User: What surface does this minibinder cover? Its target is a rhodanese-like domain-containing protein from Clostridium, possibly just one domain of it.

Target: MSEFFNVEKMKFIDKFFYYIDYEEICEKDEYLILDLRTYKEFNYKHLENSVHFPLLDDKKSLKLEGMFENKTYFSTMIKSIFYMLPKLYTIIKKIKVYEKNNIVVLACRHARIRSRGISMIANILGSKTLVLRYGVNSILNINKKDVL

Starting binder: QSKEEKLKKLEKLREFLKYMLKFELKKYEKLEEKSDGEDAEEIKEEIAEIKKSLDQLDEIYKILKKIYESQ

Modelled complex:
């Protein structure tokens, strides 16, 4: 029951986002990939020419990823945004600056929480951001064990 | 005008998320009535998390509104 309900909630939420595949970025100029992952994750391995803006430290990142297990989806989304609040003001302002010359693509580990949350908020506030489909770790084939 | 439209979108998002949280809350409150023992305790924890999320949504909205008004 809860697994089926969570899948349906995720499909509904996907309707609020504009995704782009990494292959499309190589075909078109002027994309800027904003990598929202932690410093540890970015230093281990990141997409070429991406710009780093970490939203969370390592502890909060792990807590956020764990919140999706057996929990209500909408309350988890609200809590995740609440966790990102310390950097929210700054990231929204930076997106506005970057958009002057770039199409901004937001990226996190697996395109589940950070990139979607920031993209939703930024776009409601007037930006035109995209979410990198599948996230950085999926594109680069990074396993959990590799970043411990 | 455009500024007013964006604020209206932000208010619509807040109302949508609040509605969905209240819908989840009602669902779990009904499940609690039908449960006992360890199941009831887990459901009570989920209810508390949903109520906390309702409070956090109001705080998030206030911050988003302030960010928007400063642009």

Expert: It covers a largely helical, hydrophobic face that includes the target's F12, F74, I78, I81, F82, L85, I121, I124 and L125, along with polar T72, S75 and K79. The binder lays two helices across it. All structures and changes in binding here come from prediction, not measurement. Mutations are in the binder, and each mutant is compared with the baseline, the best design so far.

User: What does E24→R do in helix 1?

Expert: Predicted binding is weaker. E24 lies against the target's T72 and F74 and hydrogen-bonds to the F74 backbone. Arginine cannot accept a hydrogen bond as glutamate does, which may be the cause, though the mutant's placement is uncertain. The starting design remains the baseline.

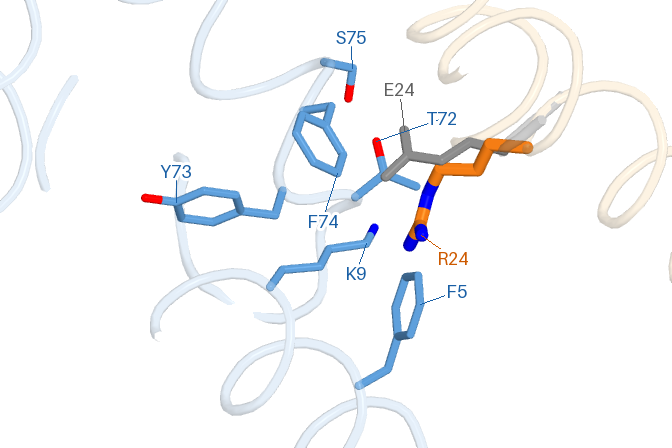
E24→R overlaid on the baseline pose near target T72, F74 and S75, with the old side chain gray, the new one orange and target residues blue. Here and below, any dashes link polar atoms that lie close in one sampled model; only those that persist from model to model count as bonds in the text.

User: And L64→V, in helix 2?

Expert: The modelled interface improves greatly. Leucine touches the target's I121, while valine touches both I121 and L125. Helix 1 gains contacts too: L17 with the target's F74, and M20 and F23 with its F5. The shorter side chain may let the whole binder settle more snugly. This mutant becomes the baseline.

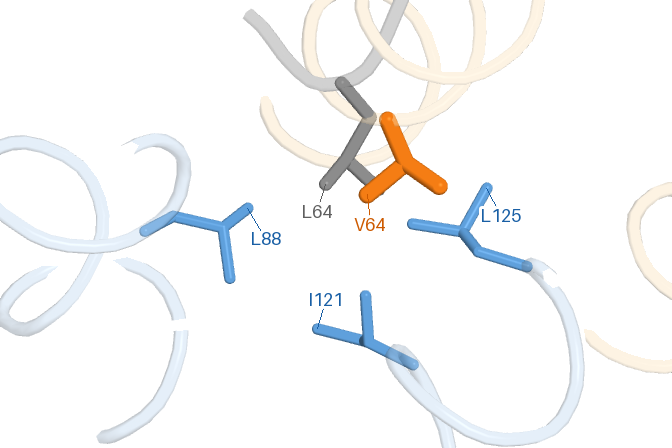
L64→V with target L88, I121 and L125.

User: How does Q56→D fare on that helix?

Expert: It scores below the baseline. Both side chains rest on the target's F82, but the binder's K52 now sits near the like-charged target K79, and E24 loses a hydrogen bond to the target's S75 backbone. These indirect shifts may explain the cost. Q56 stays.

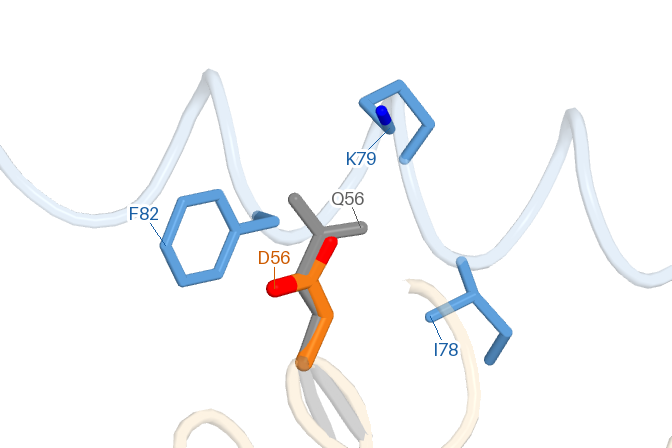
Q56→D with target I78, K79 and F82.

User: What about I60→V, also in helix 2?

Expert: Predicted affinity is much lower. I60 nestles among the target's I78, I81, F82 and L85. Valine is only one carbon smaller, yet the model can no longer position the binder reliably, suggesting that this hydrophobic hollow needs filling closely.

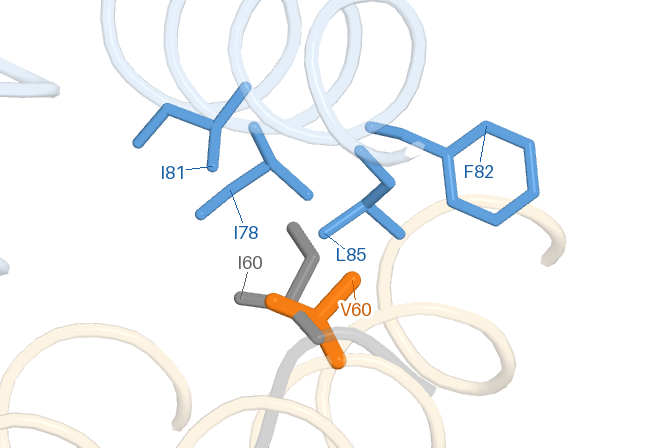
I60→V overlaid on the baseline pose among target I78, I81, F82 and L85.

User: Further back along that helix, what does S53→V do?

Expert: It is predicted to destabilize the complex severely. In the baseline, S53 fits against the target's S75 and I78 and hydrogen-bonds to both the side chain and backbone of S75. Valine has no hydroxyl and adds bulk, either of which could explain why no clear binding arrangement emerges.

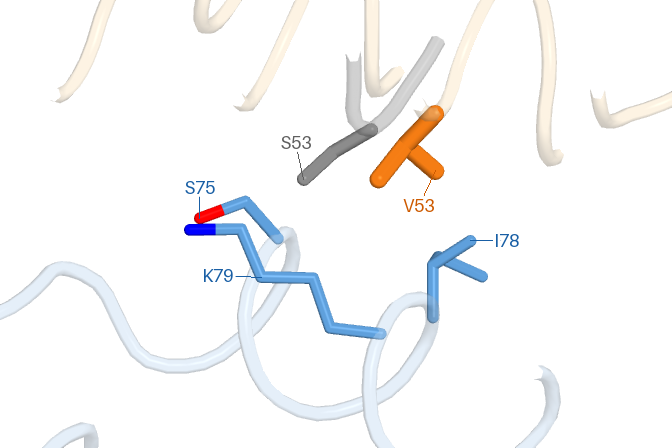
S53→V with target S75, I78 and K79.

User: And L10→N, early in helix 1?

Expert: The modelled interface deteriorates sharply, and the binder's position becomes uncertain. L10 leans on the target's I124. Asparagine's polar amide is a poor partner for isoleucine and is also less favorable in a helix, so both packing and the binder's own fold may suffer.

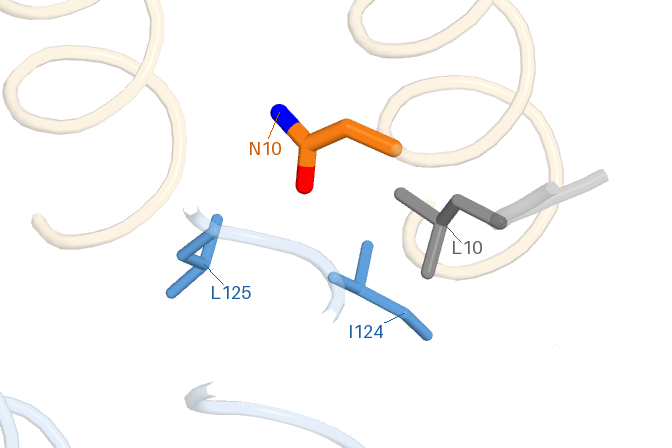
L10→N with target I124 and L125.

User: How does L57→V compare, in helix 2?

Expert: Predicted binding is weaker. Valine still reaches the target's I78, as leucine does, but other contacts disappear: L17 with the target's F74, I50 with T72, and I60 with I78. Leucine's extra length seems to support the packing around it, so L57 stays.

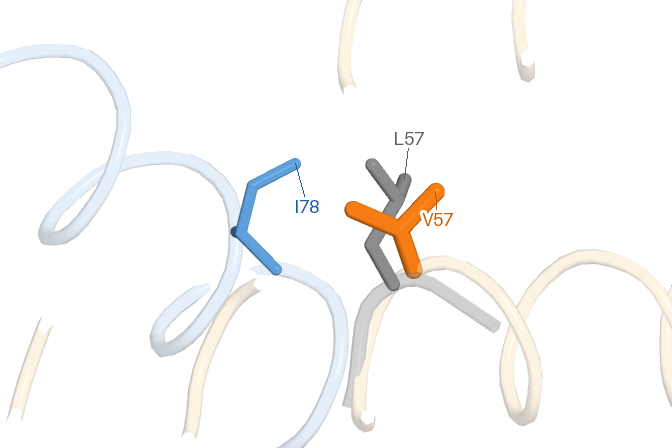
L57→V with target I78.

User: Returning to position 64, what about V64→F?

Expert: This mutant scores far below the baseline and cannot be placed with confidence. V64 sits against the target's I121 and L125. With valine outperforming both leucine and phenylalanine, the likely reading is that there is little room here.

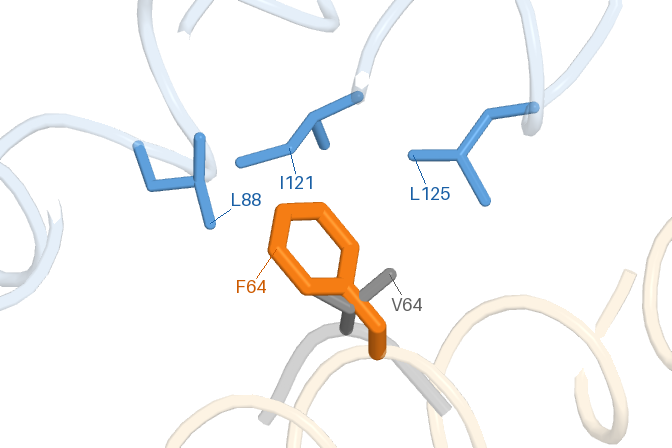
V64→F overlaid on the baseline pose beside target L88, I121 and L125.

User: What happens with E49→R in helix 2?

Expert: Predicted affinity is far lower. E49 forms a salt bridge with the target's K79, and arginine would turn that attraction into repulsion. That is a plausible cause, although the mutant's structure is too uncertain to show it.

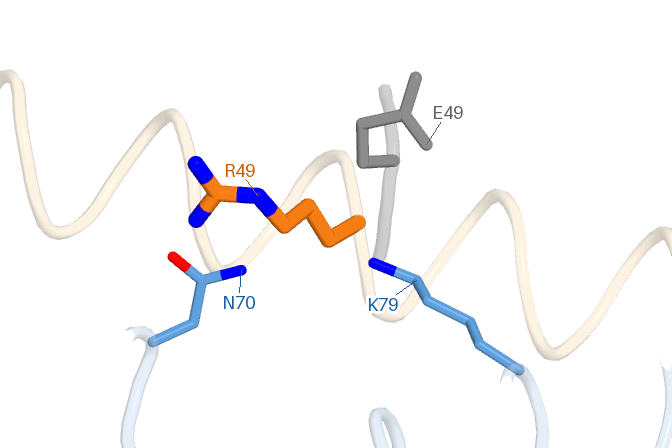
E49→R with target N70 and K79.

User: And E24→R again, now with V64 present?

Expert: Predicted binding is much weaker, again without a dependable placement. In this baseline, E24 touches the target's T72 and F74 and hydrogen-bonds to the backbones of both F74 and S75. Both results suggest that this stretch of backbone prefers a carboxylate to a long, positive side chain.

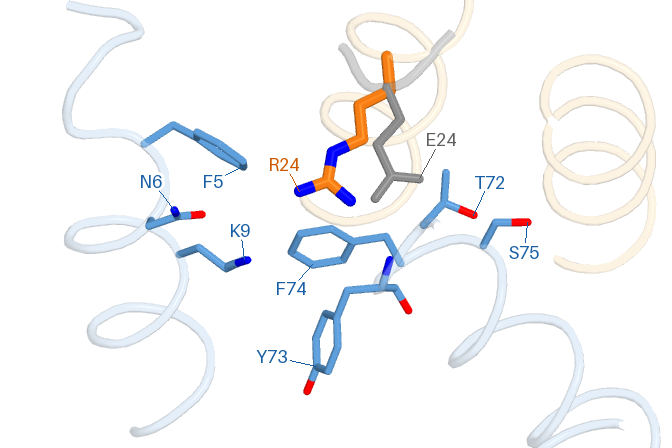
E24→R overlaid on the baseline pose near target T72, Y73, F74 and S75.

User: What does F16→L do in helix 1?

Expert: The modelled interface deteriorates badly. F16 spreads across the target's K9, F12 and I13. Leucine is hydrophobic too, but probably cannot cover the area that the flat ring does, and the model finds no convincing fit for the mutant.

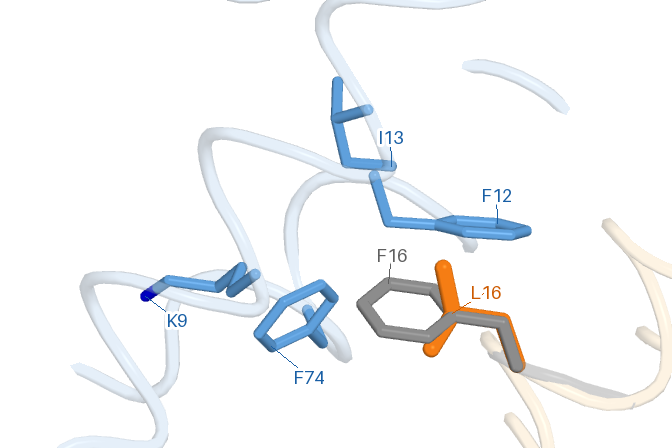
F16→L overlaid on the baseline pose beside target K9, F12, I13 and F74.

User: What about K6→L and M20→Y in helix 1, together with I60→Y in helix 2?

Expert: Together they are predicted to destabilize the complex greatly, leaving its geometry unresolved. In the baseline, K6 touches the target's L125, M20 lies on F5, K9 and F74, and I60 fills the hollow at I78, I81, F82 and L85. Tyrosine could overcrowd that hollow, but no single mutation can be blamed.

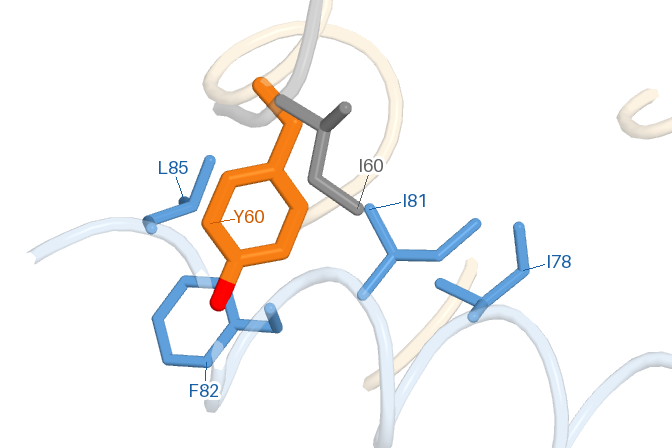
I60→Y overlaid on the baseline pose among target I78, I81, F82 and L85.

User: How does L17→R fare in helix 1?

Expert: It scores far below the baseline. L17 rests against the target's F74, in hydrophobic surroundings where arginine's charge would probably be buried without a partner. The mutant's contacts cannot be read reliably, and the baseline still carries only L64→V.

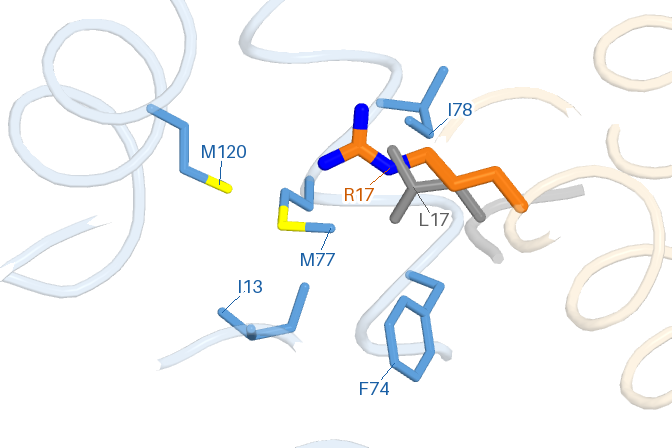
L17→R overlaid on the baseline pose near target F74, M77, I78 and M120.

User: And L17→F at the same position?

Expert: Predicted affinity is higher. Where leucine reaches only the target's F74, phenylalanine also meets M77, I78 and M120. The larger nonpolar ring appears to fill available space, outweighing the loss of L10's contact with the target's I124. F17 joins V64 in the baseline.

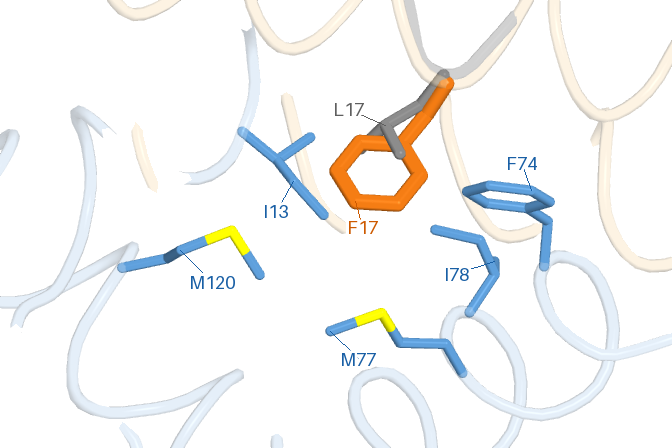
L17→F with target I13, F74, M77, I78 and M120.

User: What do L21→I and L31→K in helix 1 do alongside I67→M in helix 2?

Expert: The modelled interface improves. I21 keeps leucine's contacts with the target's F74, S75 and I78, and neither residue at position 31 engages the target consistently. M67 retains isoleucine's contacts with the target's L88 and Y89 and extends to I92 and L125.

Elsewhere, the binder's L10 regains I124 and its Q71 hydrogen-bonds to the L125 backbone, while Y19 leaves the target's F5 and S53 loses its bond to the S75 backbone. Methionine's flexible reach may help, but its share cannot be separated from the others. All three mutations enter the baseline.

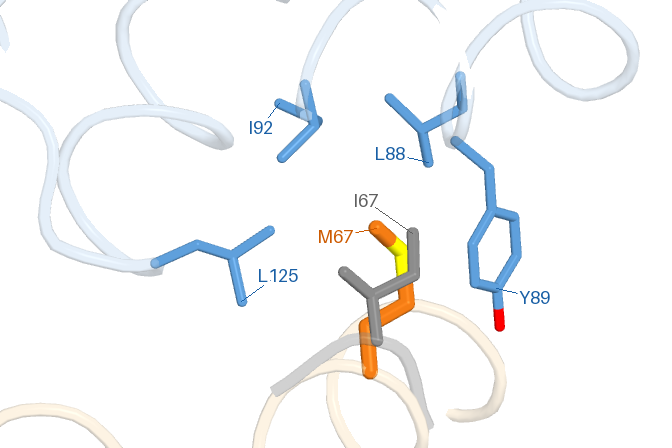
I67→M with target L88, Y89, I92 and L125.

User: And K12→Q and M20→L in helix 1, with Q71→K at the binder's tail?

Expert: Predicted binding is weaker. K12 only grazes the target's F12, and glutamine makes no lasting contact. L20 keeps the target's F74 but loses methionine's contact with K9. K71 merely brushes the target's L125, without glutamine's backbone hydrogen bond.

Although E24 gains a hydrogen bond to the target's S75, F16 and F17 both lose touch with F74, and F17 also leaves M120. Looser aromatic packing may contribute, but which mutation is responsible is unclear. None is kept.

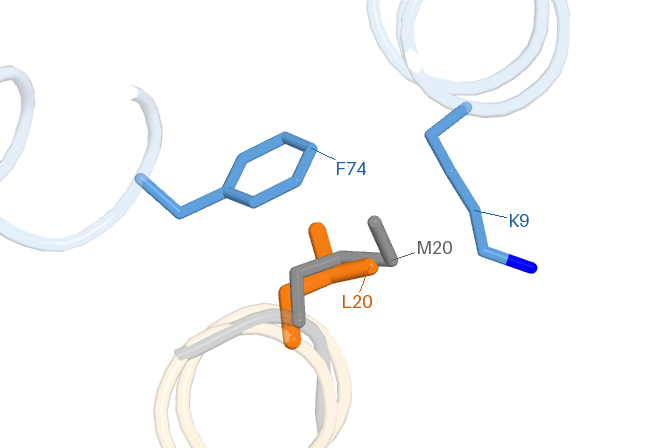
M20→L with target K9 and F74.

User: Which design comes out best overall?

Expert: The one carrying L17→F, L21→I, L31→K, L64→V and I67→M. Its predicted binding is far stronger than the starting design's, and its interface is modelled with confidence.

Final binder: QSKEEKLKKLEKLREFFKYMIKFELKKYEKKEEKSDGEDAEEIKEEIAEIKKSLDQLDEIYKIVKKMYESQ

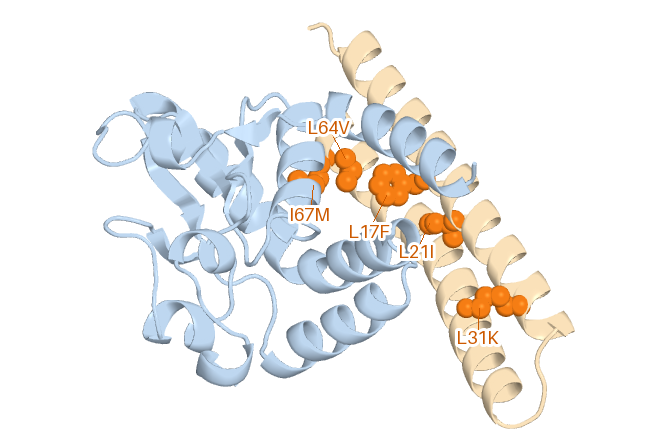
The whole final complex, with the target pale blue, the binder pale orange and side chains that differ from the start as orange spheres.

User: So what does this target want from a binder?

Expert: The predictions favor hydrophobic side chains sized to each site. On binder helix 1, that means aromatic F16 over the target's K9, F12 and I13, aromatic F17 against F74, M77, I78 and M120, and L10 beside I124. On helix 2, it means L57 on the target's I78, I60 among I78, I81, F82 and L85, and small V64 against I121 and L125. I21 and M67 fit well, though their support comes only from a combined mutant.

Among the binder's polar residues, the predictions favor acidic E24 at the target's backbone from Y73 to S75, acidic E49 opposite K79, small hydroxyl-bearing S53 beside S75, and glutamine over aspartate at 56, by F82. They disfavor arginine at 17, 24 or 49, asparagine at 10, valine at 53, bulk at 64, and trimming the side chains at 16, 57 or 60.